# Side-chain changes in a minibinder for an Rrf2 family transcriptional regulator

An arginine stood out on the modelled binding site of the target, an Rrf2 family transcriptional regulator. It met the starting binder, a helical protein of 66 residues, in two ways: by hydrogen bonding to a threonine and by lying against a tryptophan. All structures and outcomes here were computed rather than measured, with the effect of each change inferred from a predicted interface.

Target sequence: MLSKKTKYGLKALTFIARQEKGNKVQIATISESENISHKFLESILLTLRKAGFLGAKKGKGGGYYMLKEASEIKMTDVIRTLEGPIAMLPCVSLNYYEKCDDCPDEDACSVHKLMIQVRDNTLQVLRNNTLADLV

Starting binder: QRTITPMERETLQWYEDLLQGAIDNPESMRFWIEEVEAAAEYARDHPLTHAAYVEIAERWRRRLAQ

The binder's first helix lay across that arginine, Arg80, and reached the target loop containing Leu94 and Asn95. Its second helix ran from target Arg49 to Tyr96 and Glu98. Each variant was made from, and compared with, the best design so far, called the baseline.

## Met7Asp, Tyr42Leu and His46Ile

With Met7Asp, Tyr42Leu and His46Ile, the binder was predicted to grip far more loosely than the baseline. Met7 had rested against target Leu94, and Tyr42 against target Tyr96 and Glu98, while His46 grazed target Tyr97. The variant could not be placed reliably. A charge beside leucine may have been costly, as may the lost ring.

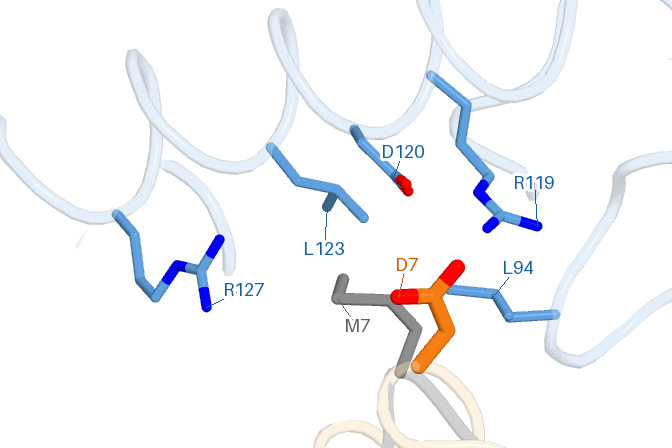
Met7Asp overlaid on the baseline pose near target Leu94 and Leu123, with the old side chain gray, the new one orange and target residues blue. Throughout, dashed lines are the polar contacts of just the one model drawn; a bond that most other predictions lack is treated as absent in the text.

## Glu27Leu and Phe31Asn

Swapping in Glu27Leu and Phe31Asn gave a much weaker predicted binder, with no dependable pose. On the second helix, Glu27 had formed a salt bridge with target Arg49, and Phe31 had covered target Lys50 and Ala51. Losing either the charge pair or the broad nonpolar face could account for the result.

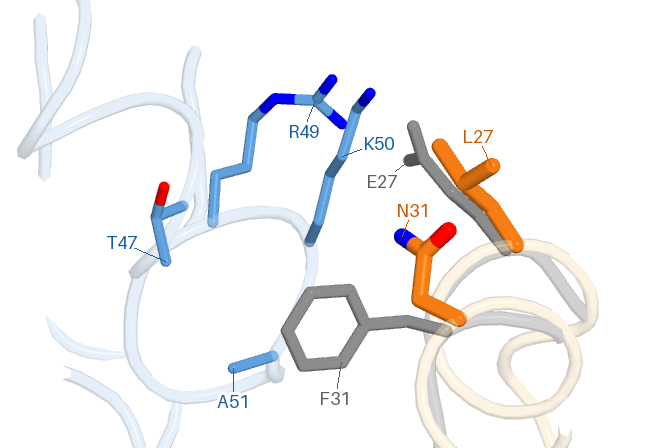
Glu27Leu and Phe31Asn overlaid on the baseline pose near target Arg49, Lys50 and Ala51.

## Met7Asn, Tyr42Met and His46Asn

For Met7Asn, Tyr42Met and His46Asn, the computation gave weaker binding. All three original residues had faced the target's Leu94 to Glu98 loop, and the new arrangement was uncertain. The loss was milder than in the first variant, perhaps because neutral asparagine is easier to bury than aspartate, although the other replacements differed too.

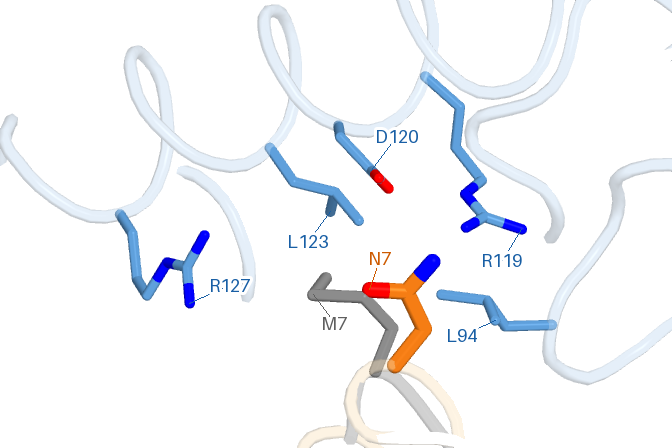
Met7Asn overlaid on the baseline pose near target Leu94 and Leu123.

## Glu10Leu, Glu27Asp and Tyr42Ala

Together, Glu10Leu, Glu27Asp and Tyr42Ala greatly weakened predicted affinity and left the pose unresolved. Leucine could not keep Glu10's salt bridge to target Arg127, and alanine lacked the ring that had met target Tyr96. Asp27 retained a charge suited to target Arg49, but with shorter reach.

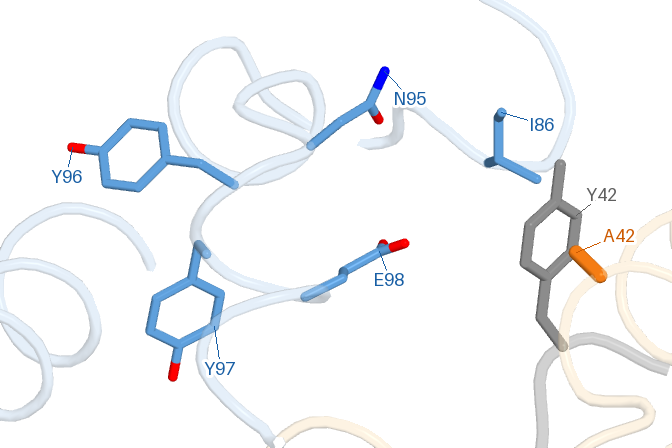
Tyr42Ala beside target Tyr96, Tyr97 and Glu98.

## Glu8Leu and Phe31Arg

When the binder took on Glu8Leu and Phe31Arg, the modelled result was a large loss of binding, without a trustworthy pose. Glu8 had only brushed target Leu94, so suspicion fell more on Phe31Arg, which would put a positive charge where a ring had lain against target Lys50.

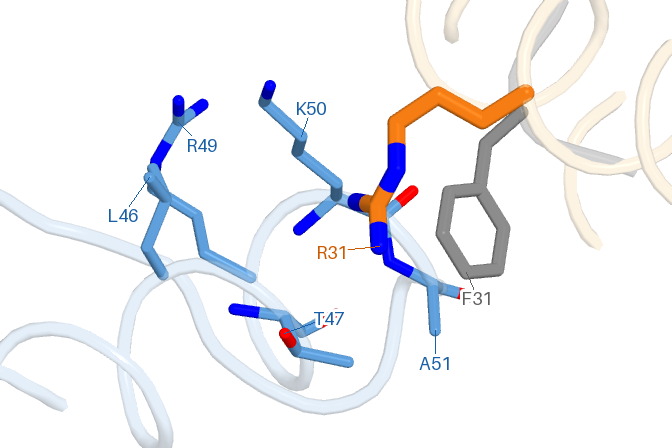
Phe31Arg overlaid on the baseline pose near target Arg49, Lys50 and Ala51.

## Trp14His and Asn25His

Against the baseline, Trp14His with Asn25His was predicted to make a far poorer binder, of uncertain placement. Trp14 had hydrogen bonded to target Asp77 and pressed against both it and Arg80, whereas the loop residue Asn25 scarcely reached target Leu67. Histidine can donate a hydrogen bond, but its smaller ring probably could not do both of tryptophan's jobs.

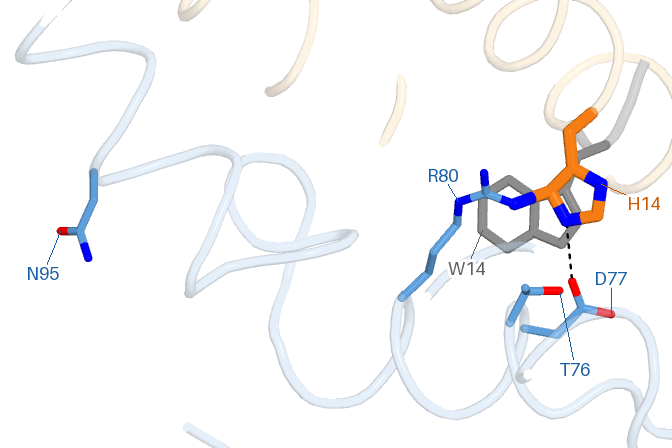
Trp14His beside target Asp77 and Arg80.

## Glu27Asn and Trp32His

Once Glu27Asn and Trp32His were made, the expected grip was far looser, and no clear pose emerged. Trp32 had hydrogen bonded to the backbone of target Ala51 while nestling against that residue and target Thr81. The variant shrank this ring and also removed the charge paired with target Arg49.

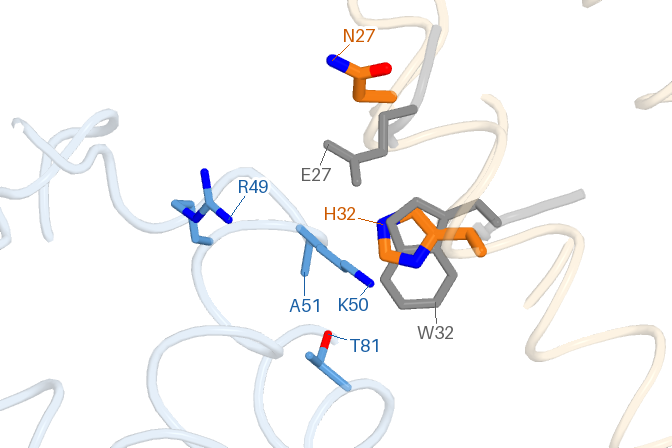
Glu27Asn and Trp32His beside target Arg49, Lys50, Ala51 and Thr81.

## Glu10Gln and Glu27Ala

Introducing Glu10Gln and Glu27Ala left a much weaker binder in the prediction, with its position in doubt. The glutamates had paired with target Arg127 and Arg49, respectively. Since every aromatic residue remained, the result suggested that ring packing needed the support of at least one of these acids.

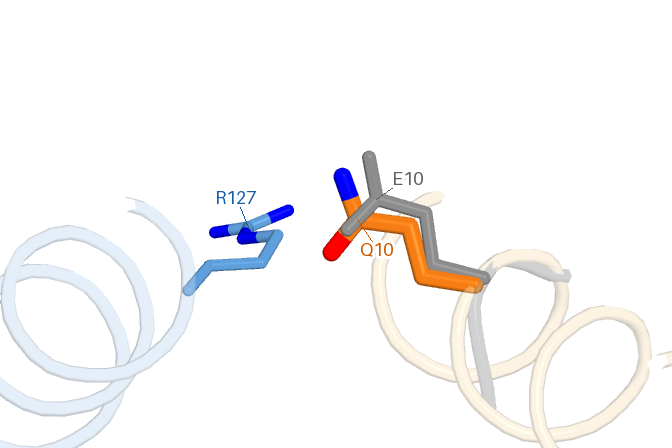
Glu10Gln overlaid on the baseline pose near target Arg127.

## Leu18Met and Asp24Gly

Tighter binding was computed for Leu18Met with Asp24Gly, and this variant became the baseline. On the first helix, Leu18 had hardly reached target Asp77, whereas Met18 settled against it, perhaps through its longer, more flexible chain. Binder Met7 also gained contact with target Leu123. Loop position 24 made no steady contact before or after, but an indirect contribution from glycine remained possible.

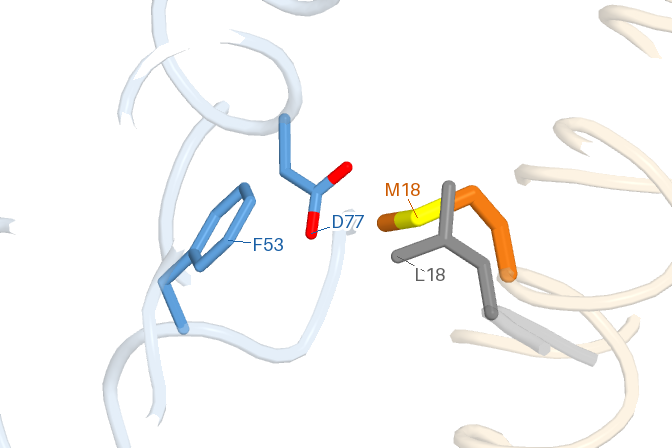
Leu18Met beside target Phe53 and Asp77.

## Arg2Pro, Pro26Lys and Tyr42Arg

Arg2Pro, Pro26Lys and Tyr42Arg improved predicted affinity, and all three were carried forward. Arg42 leaned on target Pro85, where Tyr42 had met target Tyr96. Binder positions 2 and 26 had no lasting target contact in either design. The contacts did not clearly explain the gain, which might have arisen in the binder's own backbone.

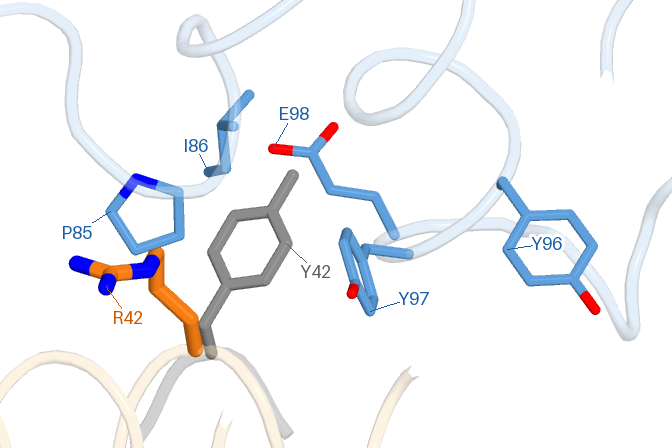
Tyr42Arg beside target Pro85 and Tyr96.

## Glu10Ile and Ser28Met

Adopting Glu10Ile and Ser28Met brought a large predicted loss of binding and no reliable pose. In this baseline Glu10 bridged target Arg80 and Arg127, and Ser28 hydrogen bonded to the backbone of target Lys50 and Gly52. Isoleucine could not pair with the arginines, and methionine may have crowded that backbone.

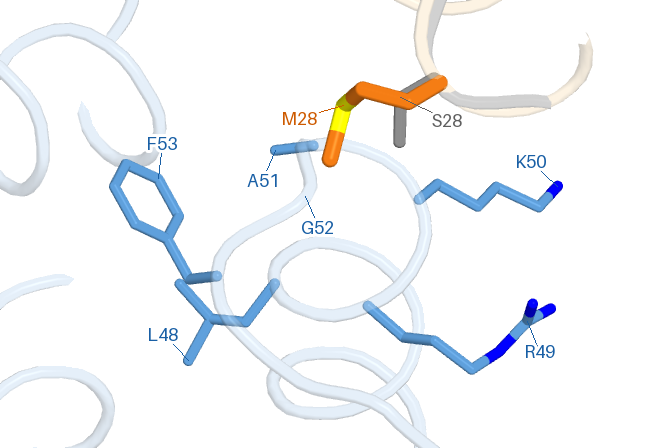
Ser28Met overlaid on the baseline pose near target Lys50, Ala51 and Gly52.

## Glu10Asp, Ser28Ala and Ala51Arg

Relative to the baseline, Glu10Asp, Ser28Ala and Ala51Arg were predicted to leave binding about unchanged, and were not retained. The pose shifted, yet Asp10 kept both salt bridges. Ala28 lost serine's hydrogen bonds and only skimmed target Lys50 to Gly52, while the binder's own position 51, on its third helix, still made no steady contact. Charge at position 10 and small size at 28 apparently sufficed.

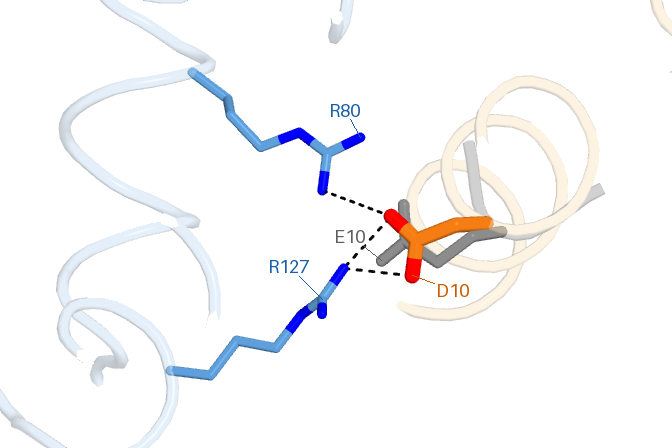
Glu10Asp beside target Arg80 and Arg127.

## Glu35Gln and Arg42Tyr

With Glu35Gln and Arg42Tyr, the binder was predicted to grip more tightly, and it became the baseline. The restored Tyr42 exchanged contact with target Pro85 for Tyr96 and Glu98. Gln35 lightly touched target Tyr96, where Glu35 had lacked a steady partner. On the first helix, Thr11 gained packing against target Leu94, and Tyr15 both packing and a hydrogen bond with target Asn95. Fuller engagement of this loop probably helped, though neither change was isolated.

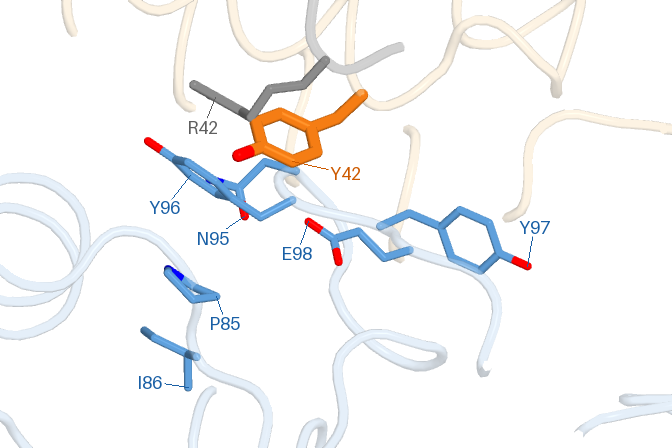
Arg42Tyr beside target Pro85, Tyr96 and Glu98.

## Glu27Ile and Gln35Glu

Substituting Glu27Ile and Gln35Glu produced a far weaker modelled binder. Ile27 still lay against target Lys50 but lost the salt bridge to Arg49, suggesting that packing alone was insufficient. Glu35 grazed target Tyr96 as glutamine had, yet the newly gained contacts of binder Thr11 and Tyr15 disappeared, hinting that they depended on Gln35.

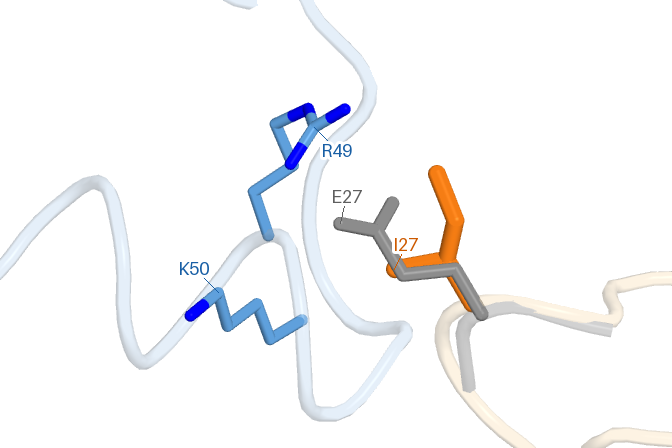
Glu27Ile beside target Arg49 and Lys50.

## Phe31Met and Trp32Leu

The calculation for Phe31Met and Trp32Leu gave much weaker binding and no settled pose. The two rings had covered target Lys50, Ala51 and Thr81. Both replacements were hydrophobic, so the patch seemed to need more than that: ring shape, area or tryptophan's hydrogen bond to the target backbone.

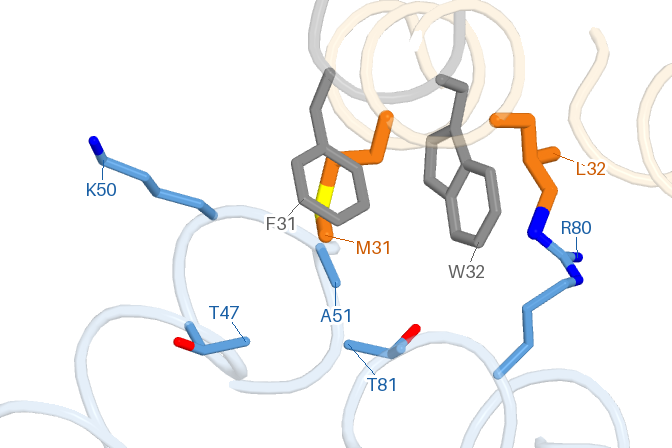
Phe31Met and Trp32Leu beside target Lys50, Ala51 and Thr81.

## Glu8Asp, Tyr15Leu and Glu27Lys

Glu8Asp, Tyr15Leu and Glu27Lys sharply reduced predicted affinity. Lys27 put a like charge near target Arg49, presumably turning attraction into repulsion. Leu15 met target Pro85 instead of bonding to Asn95, and position 8 lost its faint touch on target Leu94. In the shifted pose, binder Phe31 and Tyr42 reached target Thr81 and Ile86, respectively, but Tyr42 left target Tyr96, and Met7 and Thr11 left target Leu94.

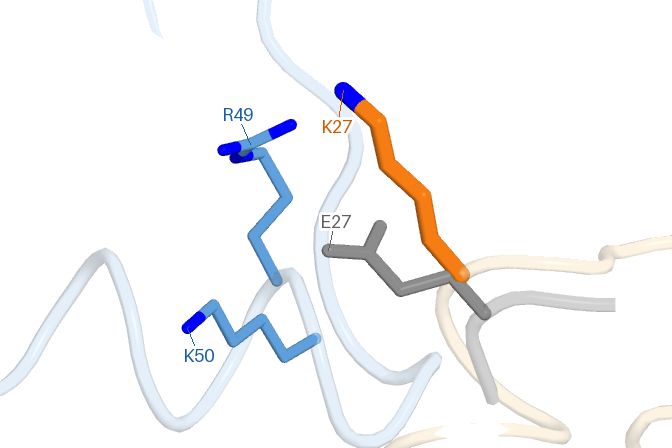
Glu27Lys beside target Arg49 and Lys50.

## Trp14Ala and Phe31Gln

When the binder received Trp14Ala and Phe31Gln, the expected result was a severe loss of binding, with no credible placement. Each contacting helix gave up a ring, one from target Asp77 and Arg80, the other from target Lys50 and Ala51. Neither replacement was likely to cover the same surface.

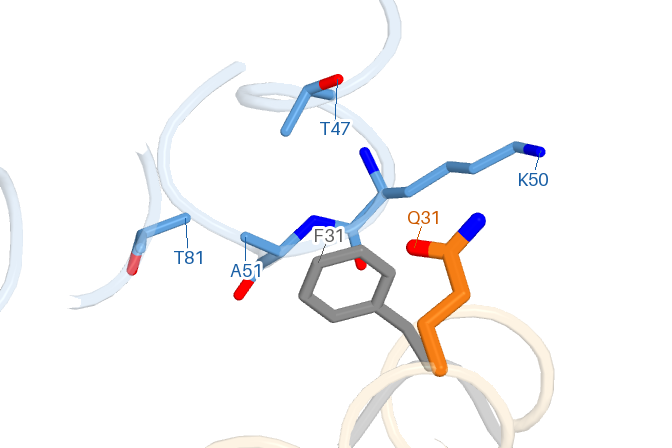
Phe31Gln overlaid on the baseline pose near target Lys50 and Ala51.

## Phe31Asp, Trp32Ile and Tyr42Met

Compared with the baseline, Phe31Asp, Trp32Ile and Tyr42Met made a far poorer predicted binder, whose contacts could not be assigned. The second helix lost the rings that had met the target around Ala51 and Tyr96. Any attraction between Asp31 and target Lys50 apparently failed to compensate.

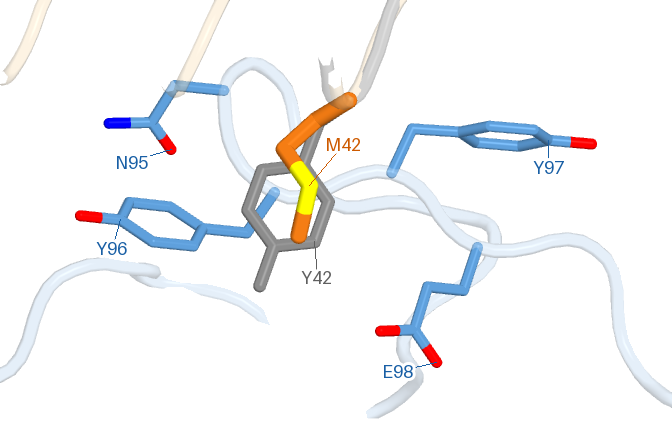
Tyr42Met overlaid on the baseline pose near target Tyr96 and Glu98.

## Glu10Lys and Trp14Lys

After Glu10Lys and Trp14Lys, the modelled grip was far looser and the pose undetermined. Glu10 had paired with target Arg80 and Arg127, and Trp14 had covered target Asp77 and Arg80. The arginines would probably repel the lysines, even if Lys14 could reach the aspartate.

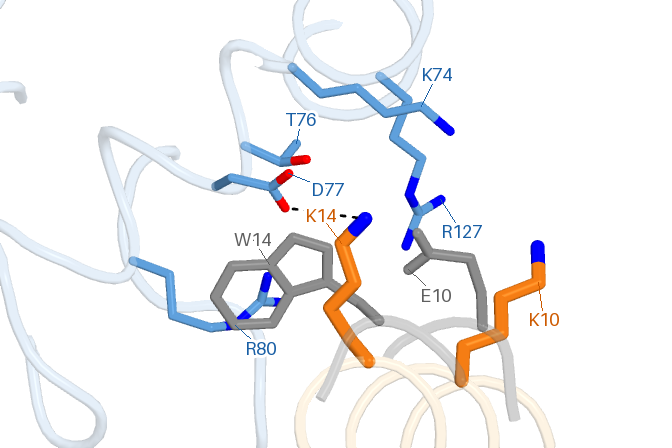
Glu10Lys and Trp14Lys beside target Asp77, Arg80 and Arg127.

## The resulting design and the target's preferences

The best design was the variant made by Glu35Gln and Arg42Tyr. It differed from the start by Arg2Pro, Leu18Met, Asp24Gly, Pro26Lys and Glu35Gln, and was predicted to bind far better, through a confidently modelled interface.

Final binder: QPTITPMERETLQWYEDMLQGAIGNKESMRFWIEQVEAAAEYARDHPLTHAAYVEIAERWRRRLAQ

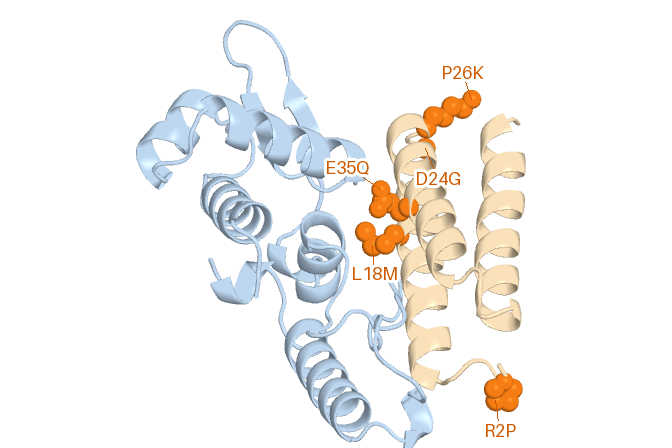
The final complex, with the target pale blue, the binder pale orange and side chains that differ from the start as orange spheres.

Because changes always came in groups, the preferences of single positions remained inferences. The predictions favored aromatic contacts flanked by acids. Binder Trp14 covered target Asp77 and Arg80, while Phe31 and Trp32 covered target Lys50, Ala51 and Thr81, each tryptophan adding a hydrogen bond. Either acid served at binder position 10, facing target Arg80 and Arg127, and glutamate was favored at 27, facing target Arg49.

Around this core, the favored binder had a small residue at 28, methionines at 7 and 18, and neutral glutamine at 35, with Thr11, Tyr15 and Tyr42 holding the target's Leu94 to Glu98 loop. Position 42 also tolerated arginine. The predictions argued against replacing the central rings, even with other hydrophobic groups, against a polar residue at 7 or bulk at 28, and against removing or reversing the negative charges that faced the target's arginines.